# Reading the interface of a helical minibinder

The starting design is an 87-residue helical minibinder, modelled against the integron-associated effector binding protein domain-containing protein from Entomoplasmataceae. All structures and binding effects here come from computation rather than measurement.

Target sequence: MDKIYLKIIKSLIIDQQPGNEEIIKQLLNSTNLKQYFIVYRDYKGDYTKQVEILICVEDVNDQELIINQSGYIPFVLGDKSKDFGMEMPDDIFKAWEKIWHLEDVGILEREYSLDFIKIDNTKTIFVKARKFSCG

Starting design: MDEEEMYDLMYRFGESDDVEEKRAILRQYRDALAREHPELSDDEADFLGFNMAAGALFAPDPSEYPRVYERHRERVEEVLRRARARQ

Co-folded model of the target and the binder:
């Protein structure tokens, strides 16, 4: 199944600069749901610029957003919370730093259309890739 | 590519600070996939090779590599089904 049907619970338009980290953490900590999505859309450039960050739940009947899963690279944080020795949301911030590094060094070329994180027993960051550079 | 070689490449991809080494590893994955599955397009082989490497990047140690490989195999089968349907 290639589509995910989502209802938006919360929204924040912000850039991910260091001065905004605490505000973003408050959003990411704002739910006790066991299964949900964090969606990044409407990028105003690359990862250094403004983006809309959403907290969403799956809802086929009352959807406000549809994600086509084709073309996404999964970055799995694991199901044991041992990634980087950090708890959420610090593990997610560290994961993005690693992804941004791949981008900075030219290995990963991102589309910047929409990215998302699926939160359940694991945390998986799905990044829409335009191209990889293997040389 | 056998399992021991695959896990060695996973480890090296996660640990290396050398961009050219990372690129060489991605090429080895892509080339192995293309040899095993000639029905894959170049883009599909590149995508699948990076999918393996991306899984290794976040693994905290080699004990997680079997799980990374299992998810990779599932993704390979999904892409292969689409490639075969194009014929």
């Amino acid at each position: 199944m290639d589509k995910i049907y989502l209802k938006i619970i919360k929204s924040l338009i912000i850039d991910q600069q260091p001065g905004n980290e605490e505000i973003i953490k408050q959003l990411l900590n704002s739910t006790n749901l066991k299964q949900y999505f964090i969606v990044y859309r409407d990028y105003k450039g690359d990862y250094t610029k403004q983006v809309e960050i959403l907290i969403c739940v799956e809802d086929v009947n009352d959807q406000e957003l549809i994600i086509n899963q084709s073309g996404y690279i999964p970055f799995v944080l694991g199901d044991k919370s041992k990634d980087f020795g950090m708890e959420m949301p610090d593990d997610i911030f560290k994961a993005w730093e690693k992804i941004w590094h791949l981008e900075d060094v030219g290995i990963l070329e991102r589309e910047y259309s929409l990215d998302f994180i699926k939160i359940d027993n694991t945390k998986t960051i799905f990044v829409k890739a335009r191209k990889f550079s293997c040389g | 590519m056998d399992e021991e070689e695959m896990y060695d490449l996973m480890y090296r991809f996660g640990e290396s600070d050398d961009v050219e080494e990372k690129r060489a590893i991605l090429r080895q994955y892509r080339d192995a996939l293309a040899r095993e599955h000639p029905e894959l397009s170049d883009d599909e082989a590149d995508f699948l090779g990076f999918n393996m490497a991306a899984g290794a990047l976040f693994a905290p140690d080699p004990s997680e590599y079997p799980r990374v490989y299992e998810r990779h195999r599932e993704r390979v089968e999904e892409v292969l089904r689409r490639a075969r349907a194009r014929q």

The binder's helix 2 lies along the target's V105, I107, S133 and C134. Helix 3 presses F47, F50 and F58 against a largely nonpolar target surface, formed by the Y72–V76 strand, the A95–V105 helix and nearby loops. Helix 4 adds salt bridges to the target's D79, K80 and K82.

Each candidate mutates the working design, the best so far, and is compared with it. Mutations are carried forward only where stated.

## Candidate 1

What does R30Q do in helix 2? It is predicted to be very harmful. The binder's R30 rests against target C134, but with glutamine no reliable binding arrangement emerges. Arginine's reach or charge may matter, although this modest contact hardly explains so large a loss.

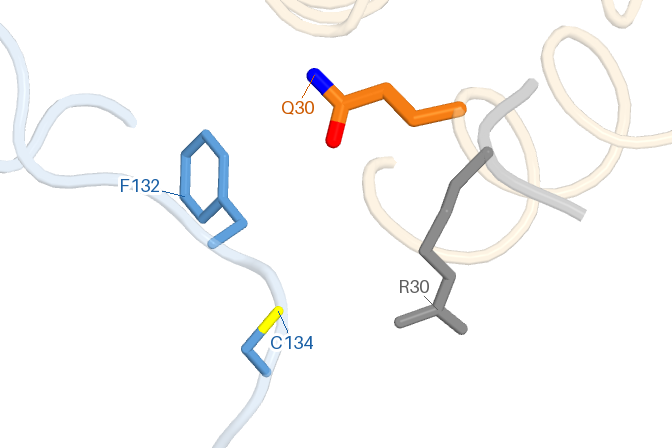
R30Q near target F132 and C134, with the old side chain gray, the new one orange and target residues blue. These views use one predicted model apiece and draw its polar contacts as dashes; the text follows the consensus of the predictions, so the two can differ.

## Candidate 2

How does R23W, also in helix 2, fare? Predicted binding is sharply reduced. The binder's R23 hydrogen-bonds to target S133, whereas the mutant's placement is uncertain. A rigid indole probably cannot reproduce the reach and hydrogen bonding of a flexible arginine.

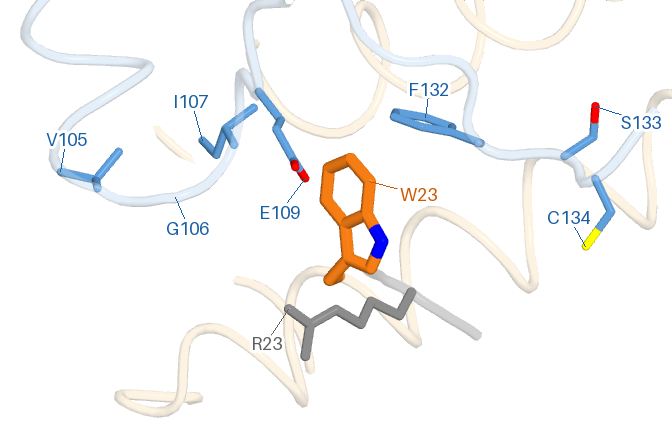
R23W with target V105, G106, I107, S133 and C134.

## Candidate 3

What about R23H+R30K+R71F? This candidate underperforms badly in silico. The mutations replace the binder arginines that meet target S133, C134 and V76, respectively, and no dependable complex results. Lysine keeps the charge at position 30, but with two other changes present, this says little about whether charge is enough.

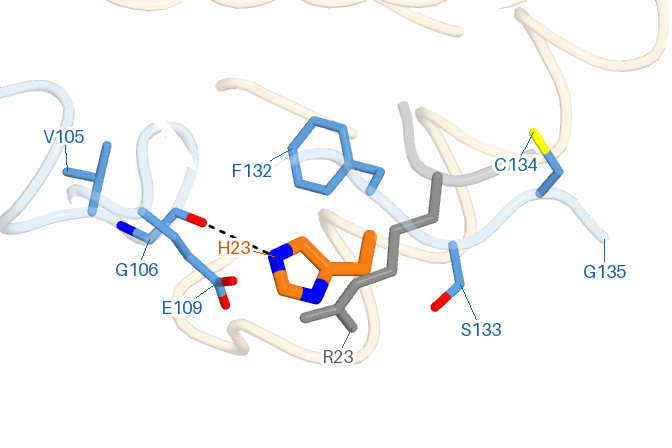
R23H beside target V105, G106, S133 and C134.

## Candidate 4

Does E64T in helix 4 make a difference? It is predicted to be harmless, with no real gain. The binder's E64 forms salt bridges with target K80 and K82, while the short, neutral threonine makes no lasting contact. Those charge pairs seem to contribute little, perhaps because water competes for them.

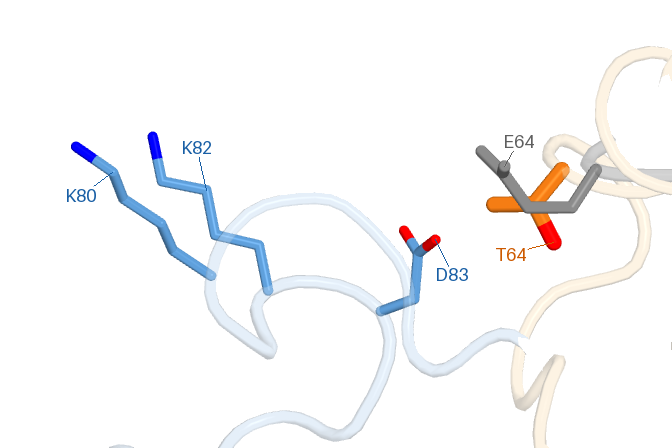
E64T near target K80, K82 and D83.

## Candidate 5

What happens with F50L+F58E+R67F? The combination is predicted to impair binding, and its position on the target becomes unclear. It shrinks the binder's F50, which lies against target I73, F75, I107, L108 and F132, and removes R67's salt bridge to target D79. It also puts a charge at position 58, facing nonpolar target residues such as F75, L77 and I99. Any of these could be responsible.

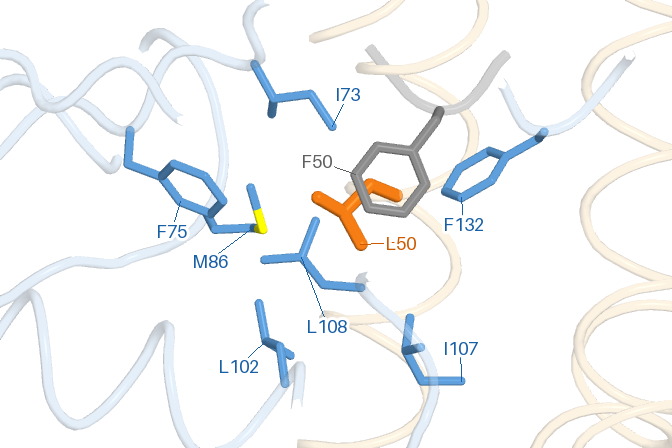
F50L among target I73, F75, I107, L108 and F132.

## Candidate 6

How does helix 3 respond to F47H? Predicted binding is essentially unchanged. The binder's F47 touches target Y72, I73 and F132; histidine meets G71 and I73 instead. Meanwhile, binder D46 picks up target F132, and binder N51 hydrogen-bonds to the backbone of target P74, which may compensate for the smaller, more polar ring.

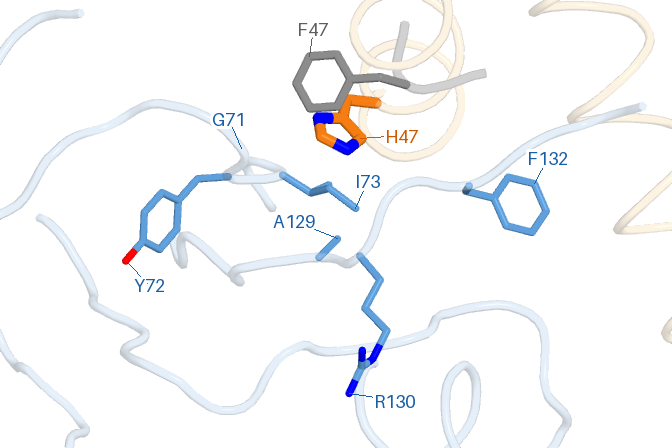
F47H with target G71, Y72, I73 and F132.

## Candidate 7

What comes of V19A+A54S+F58M? This is a better predicted binder, and it becomes the working design. In helix 2, alanine keeps valine's contact with target V105. In helix 3, serine stays against target F75 and adds a hydrogen bond to the P74 backbone. Methionine retains target F75, A95 and K98 and gains V76, but gives up L77, F84 and I99.

Elsewhere, binder F13, D46 and L57 gain contacts with target L102, F132 and K98, respectively. The binder may be settling differently, but this comparison cannot credit any single mutation.

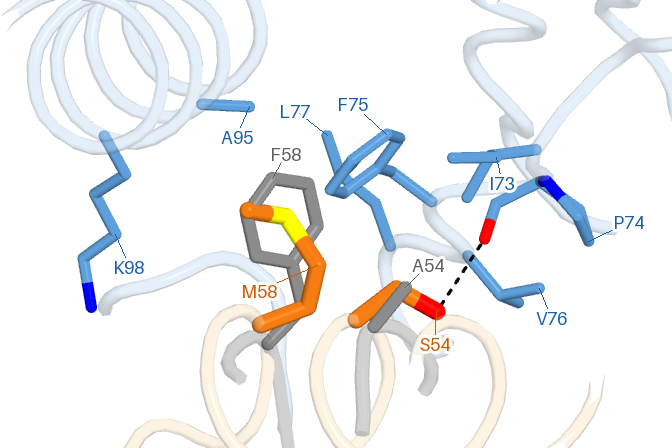
F58M and A54S with target P74, F75, V76, A95 and K98.

## Candidate 8

Where does L26V+R27N+E64Y lead? Predicted binding falls steeply, leaving no trustworthy model of the complex. The binder's L26 and R27 both touch target C134, and R27 hydrogen-bonds to its backbone, while E64 has no steady partner in the working design. Shorter side chains may fail to reach C134, though the tyrosine cannot be ruled out.

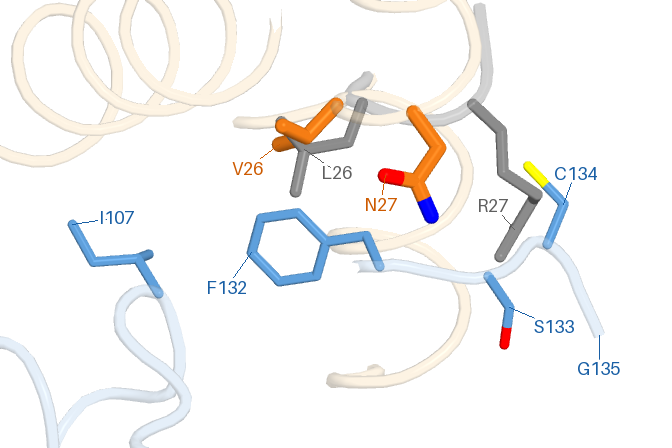
R27N and L26V near target F132, S133, C134 and G135.

## Candidate 9

What if M58F restores the original ring? The candidate underperforms in silico. Phenylalanine regains target L77, F84 and I99 but leaves V76. The binder also loses D46's contact with target F132, S54's hydrogen bond to target P74 and a backbone hydrogen bond from L57 to target K98. Flexible methionine may let the rest of helix 3 sit better, even though the ring touches more of the target.

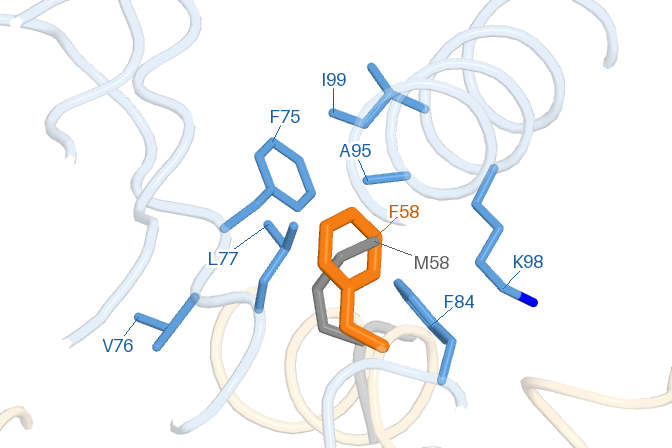
M58F among target F75, V76, L77, F84 and I99.

## Candidate 10

What is the effect of A19P+G49V+A85E? Together they are predicted to be highly harmful, and the binder finds no well-defined seat. Binder A19 touches target V105, while G49 and A85 make no regular contact with the target. Proline could distort helix 2, or valine could crowd the binder's own fold, but the causes cannot be separated.

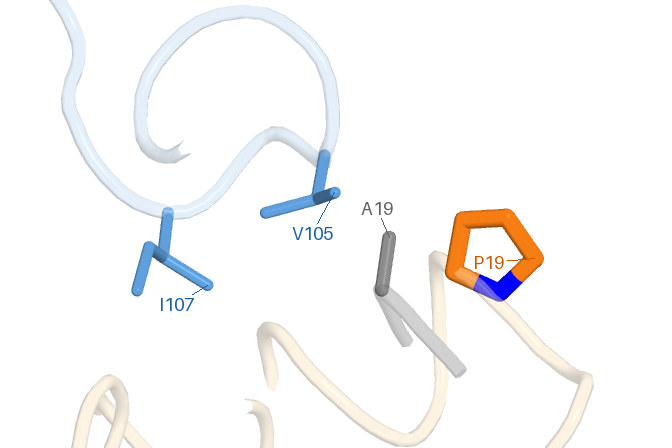
A19P beside target V105 and I107.

## Candidate 11

How does R23W behave in the current working design? It is again a much poorer predicted binder, with no convincing placement. Here the binder's R23 hydrogen-bonds to the backbone of target V105 and G106 and leans on I107. Its partners have changed, yet both results suggest a need for a long, flexible hydrogen-bond donor.

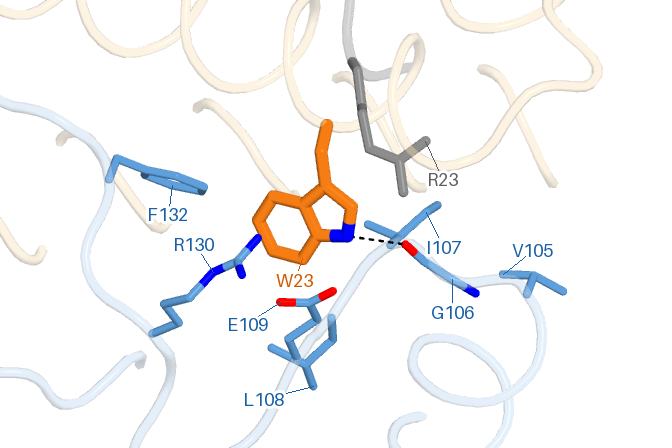
R23W with target V105, G106, I107 and E109.

## Candidate 12

What follows from F13Y+N51E+E64R? The set is predicted to impair binding severely, and the modelled arrangement becomes unreliable. Tyrosine adds a hydroxyl where binder F13, in helix 1, meets target L102. Glutamate brings a charge where binder N51 grazes target P74, and arginine reverses the charge of E64, currently without a stable partner. Polar groups near nonpolar surfaces may be costly, but no mutation is tested alone.

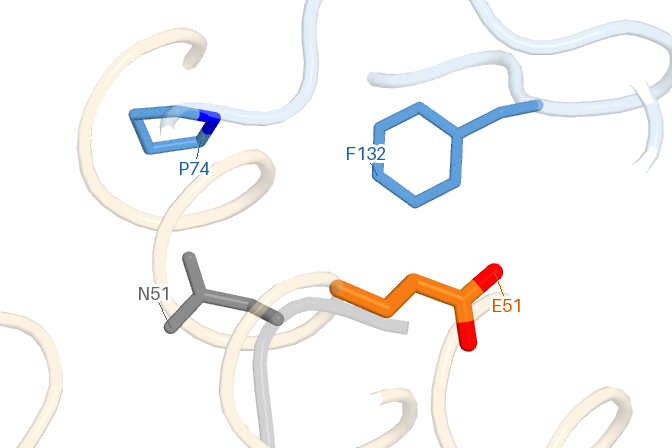
N51E near target P74 and F132.

## Candidate 13

What does reverting position 54 with S54A do? It is predicted to improve binding, and the working design now carries V19A+F58M. Alanine keeps the contact with target F75 but drops serine's hydrogen bond to the P74 backbone. That bond may not repay the cost of taking a hydroxyl out of water, and alanine also favors helices. Candidate 7 apparently gained despite its serine.

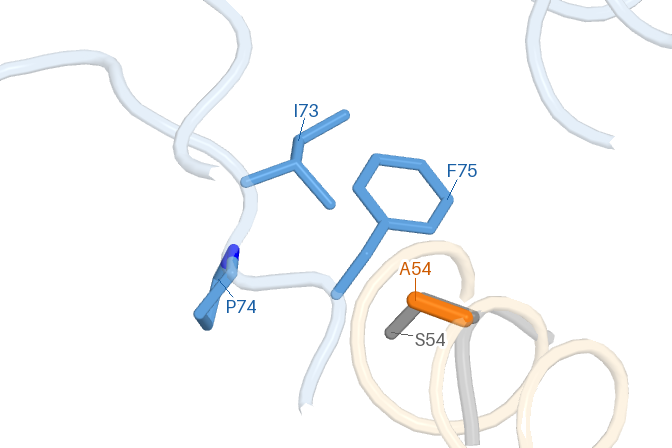
S54A against target I73, P74 and F75.

## Candidate 14

With alanine back at position 54, how does M58F fare? It underperforms by a wide margin in silico. The ring keeps methionine's target partners, F75, V76, A95 and K98, and adds L77 and I99. Other contacts shift: binder F13 leaves target L102, while binder F50 trades target S133 for F75 and L102. These changes do not explain the size of the loss, but the predictions prefer methionine with either residue at 54.

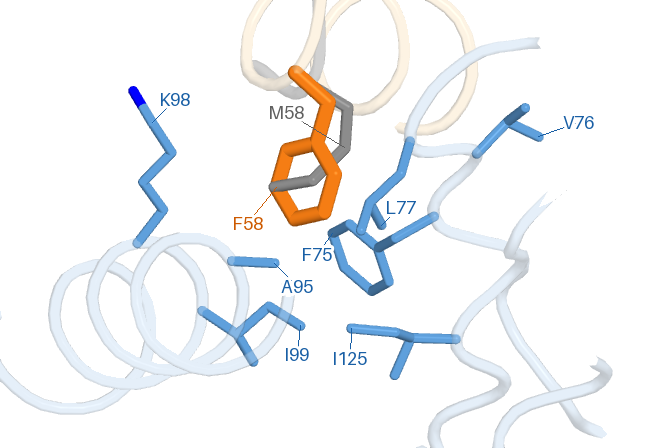
M58F with target F75, V76, L77, A95, K98 and I99.

## Candidate 15

What does F50W bring to helix 3? It is predicted to be helpful and joins the working design. Tryptophan keeps phenylalanine's contacts with target I73, I107, L108 and F132, exchanges S133 for L102, and hydrogen-bonds to the F132 backbone. The indole plausibly fills this nonpolar site better while offering an NH that phenylalanine lacks.

In helix 2, binder A19 gains target I107 and K22 gains target L102. Binder R23 takes over from R27 in hydrogen-bonding to the backbone of target C134.

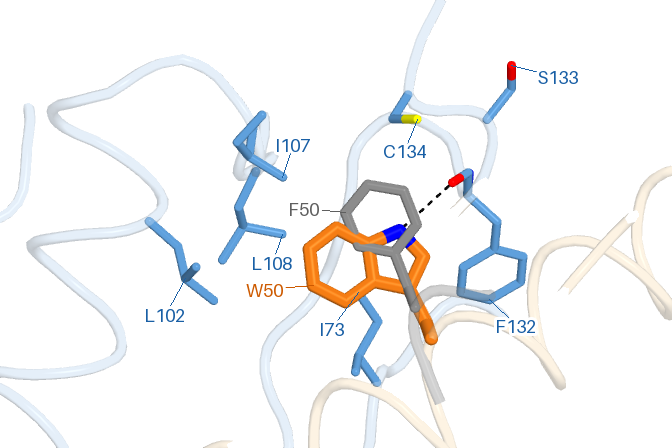
F50W among target I73, L102, I107, L108 and F132.

## Candidate 16

How does K22P+P60L+R75W compare? Predicted binding is greatly reduced, and no clear complex emerges. Binder K22 lies against target L102 and I107, the loop residue P60 against target K82 and F84, and R75 only brushes target P74. Putting proline into helix 2 or removing it from the loop could disturb the backbone, though neither effect is isolated.

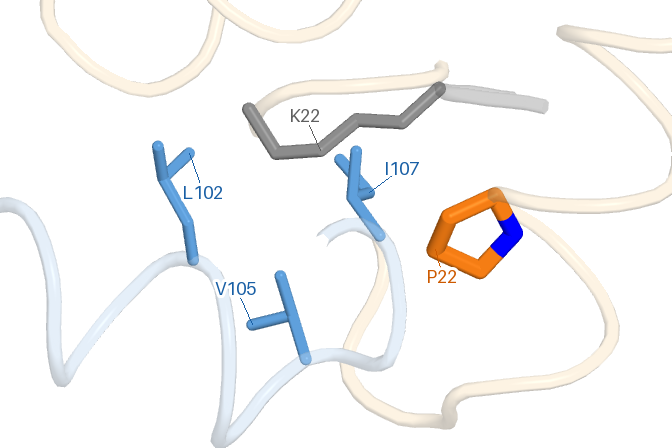
K22P near target L102, V105 and I107.

## Candidate 17

And K22N+N51G+E64D? This is a poorer predicted binder. Asparagine at 22 keeps target I107 but loses L102, glycine at 51 still only skims target P74, and aspartate at 64 loses the salt bridge to target K82 seen in the working design. Binder A19 slips from target V105 to G106, and R23 leaves target C134. Shorter side chains and a helix-weakening glycine may loosen the fit, with no single cause established.

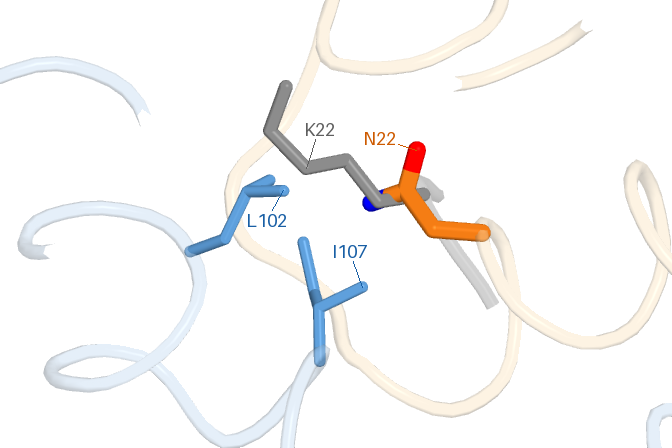
K22N beside target L102 and I107.

## Candidate 18

Does D43N in helix 3 matter? Predicted binding stays about level. Asparagine rests on target F132 as aspartate does, suggesting that the charge is dispensable. Binder R23 loses its hydrogen bond to the backbone of target C134, with no evident penalty.

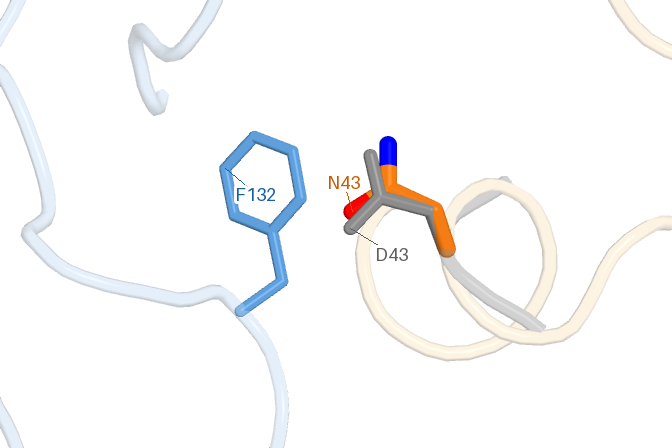
D43N against target F132.

## Candidate 19

What does R75K change in helix 4? The swap is predicted to be neutral. The binder's R75 scarcely reaches target P74, and lysine makes no persistent contact. Keeping the charge while losing a marginal contact apparently costs little.

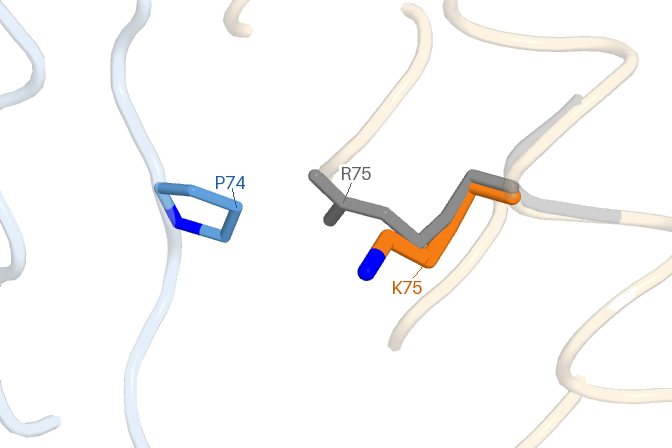
R75K near target P74.

## The resulting design

The best design is candidate 15, which differs from the start by V19A+F50W+F58M. It far outperforms the starting design in silico, and its interface is modelled with confidence.

Final design: MDEEEMYDLMYRFGESDDAEEKRAILRQYRDALAREHPELSDDEADFLGWNMAAGALMAPDPSEYPRVYERHRERVEEVLRRARARQ

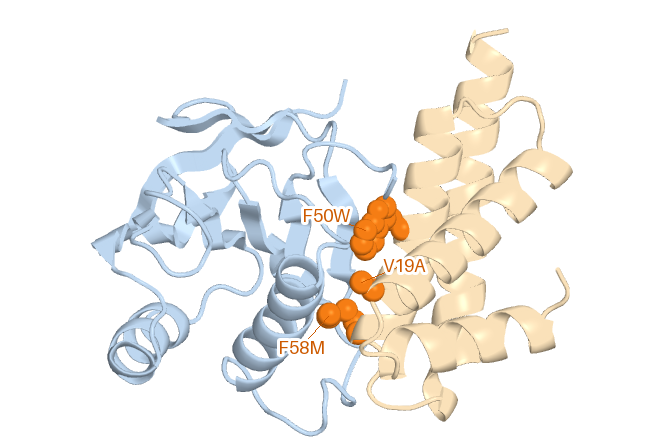
The whole final complex, with the target pale blue, the binder pale orange and the side chains that differ from the start as orange spheres.

## What this target wants from a binder

The predictions favor a mostly nonpolar face on helix 3. Binder position 50 does best with tryptophan, which covers target I73, L102, I107, L108 and F132 and bonds to the F132 backbone. Position 54 prefers alanine to serine against target F75. Position 58 prefers flexible methionine to phenylalanine beside target F75, V76, L77, A95 and K98.

In helix 2, the predictions favor keeping arginine at 23, near the target's G106, I107 and C134. Arginine is also the safer choice at 30, on evidence from the starting design. Alanine is accommodated at 19, although its own contribution is never isolated. Binder K22 and L26 also contact the target, but are changed only in groups.

There is more predicted freedom at binder positions 43, 47, 64 and 75, where asparagine, histidine, threonine and lysine, respectively, make little difference. The clearest changes to avoid are R23W, R30Q, serine at 54 and phenylalanine at 58. Prolines in helix 2 and new charges on the nonpolar face also look risky, though they appear only in combinations. An extra contact or hydrogen bond does not by itself improve predicted binding; the side chain has to suit its surroundings.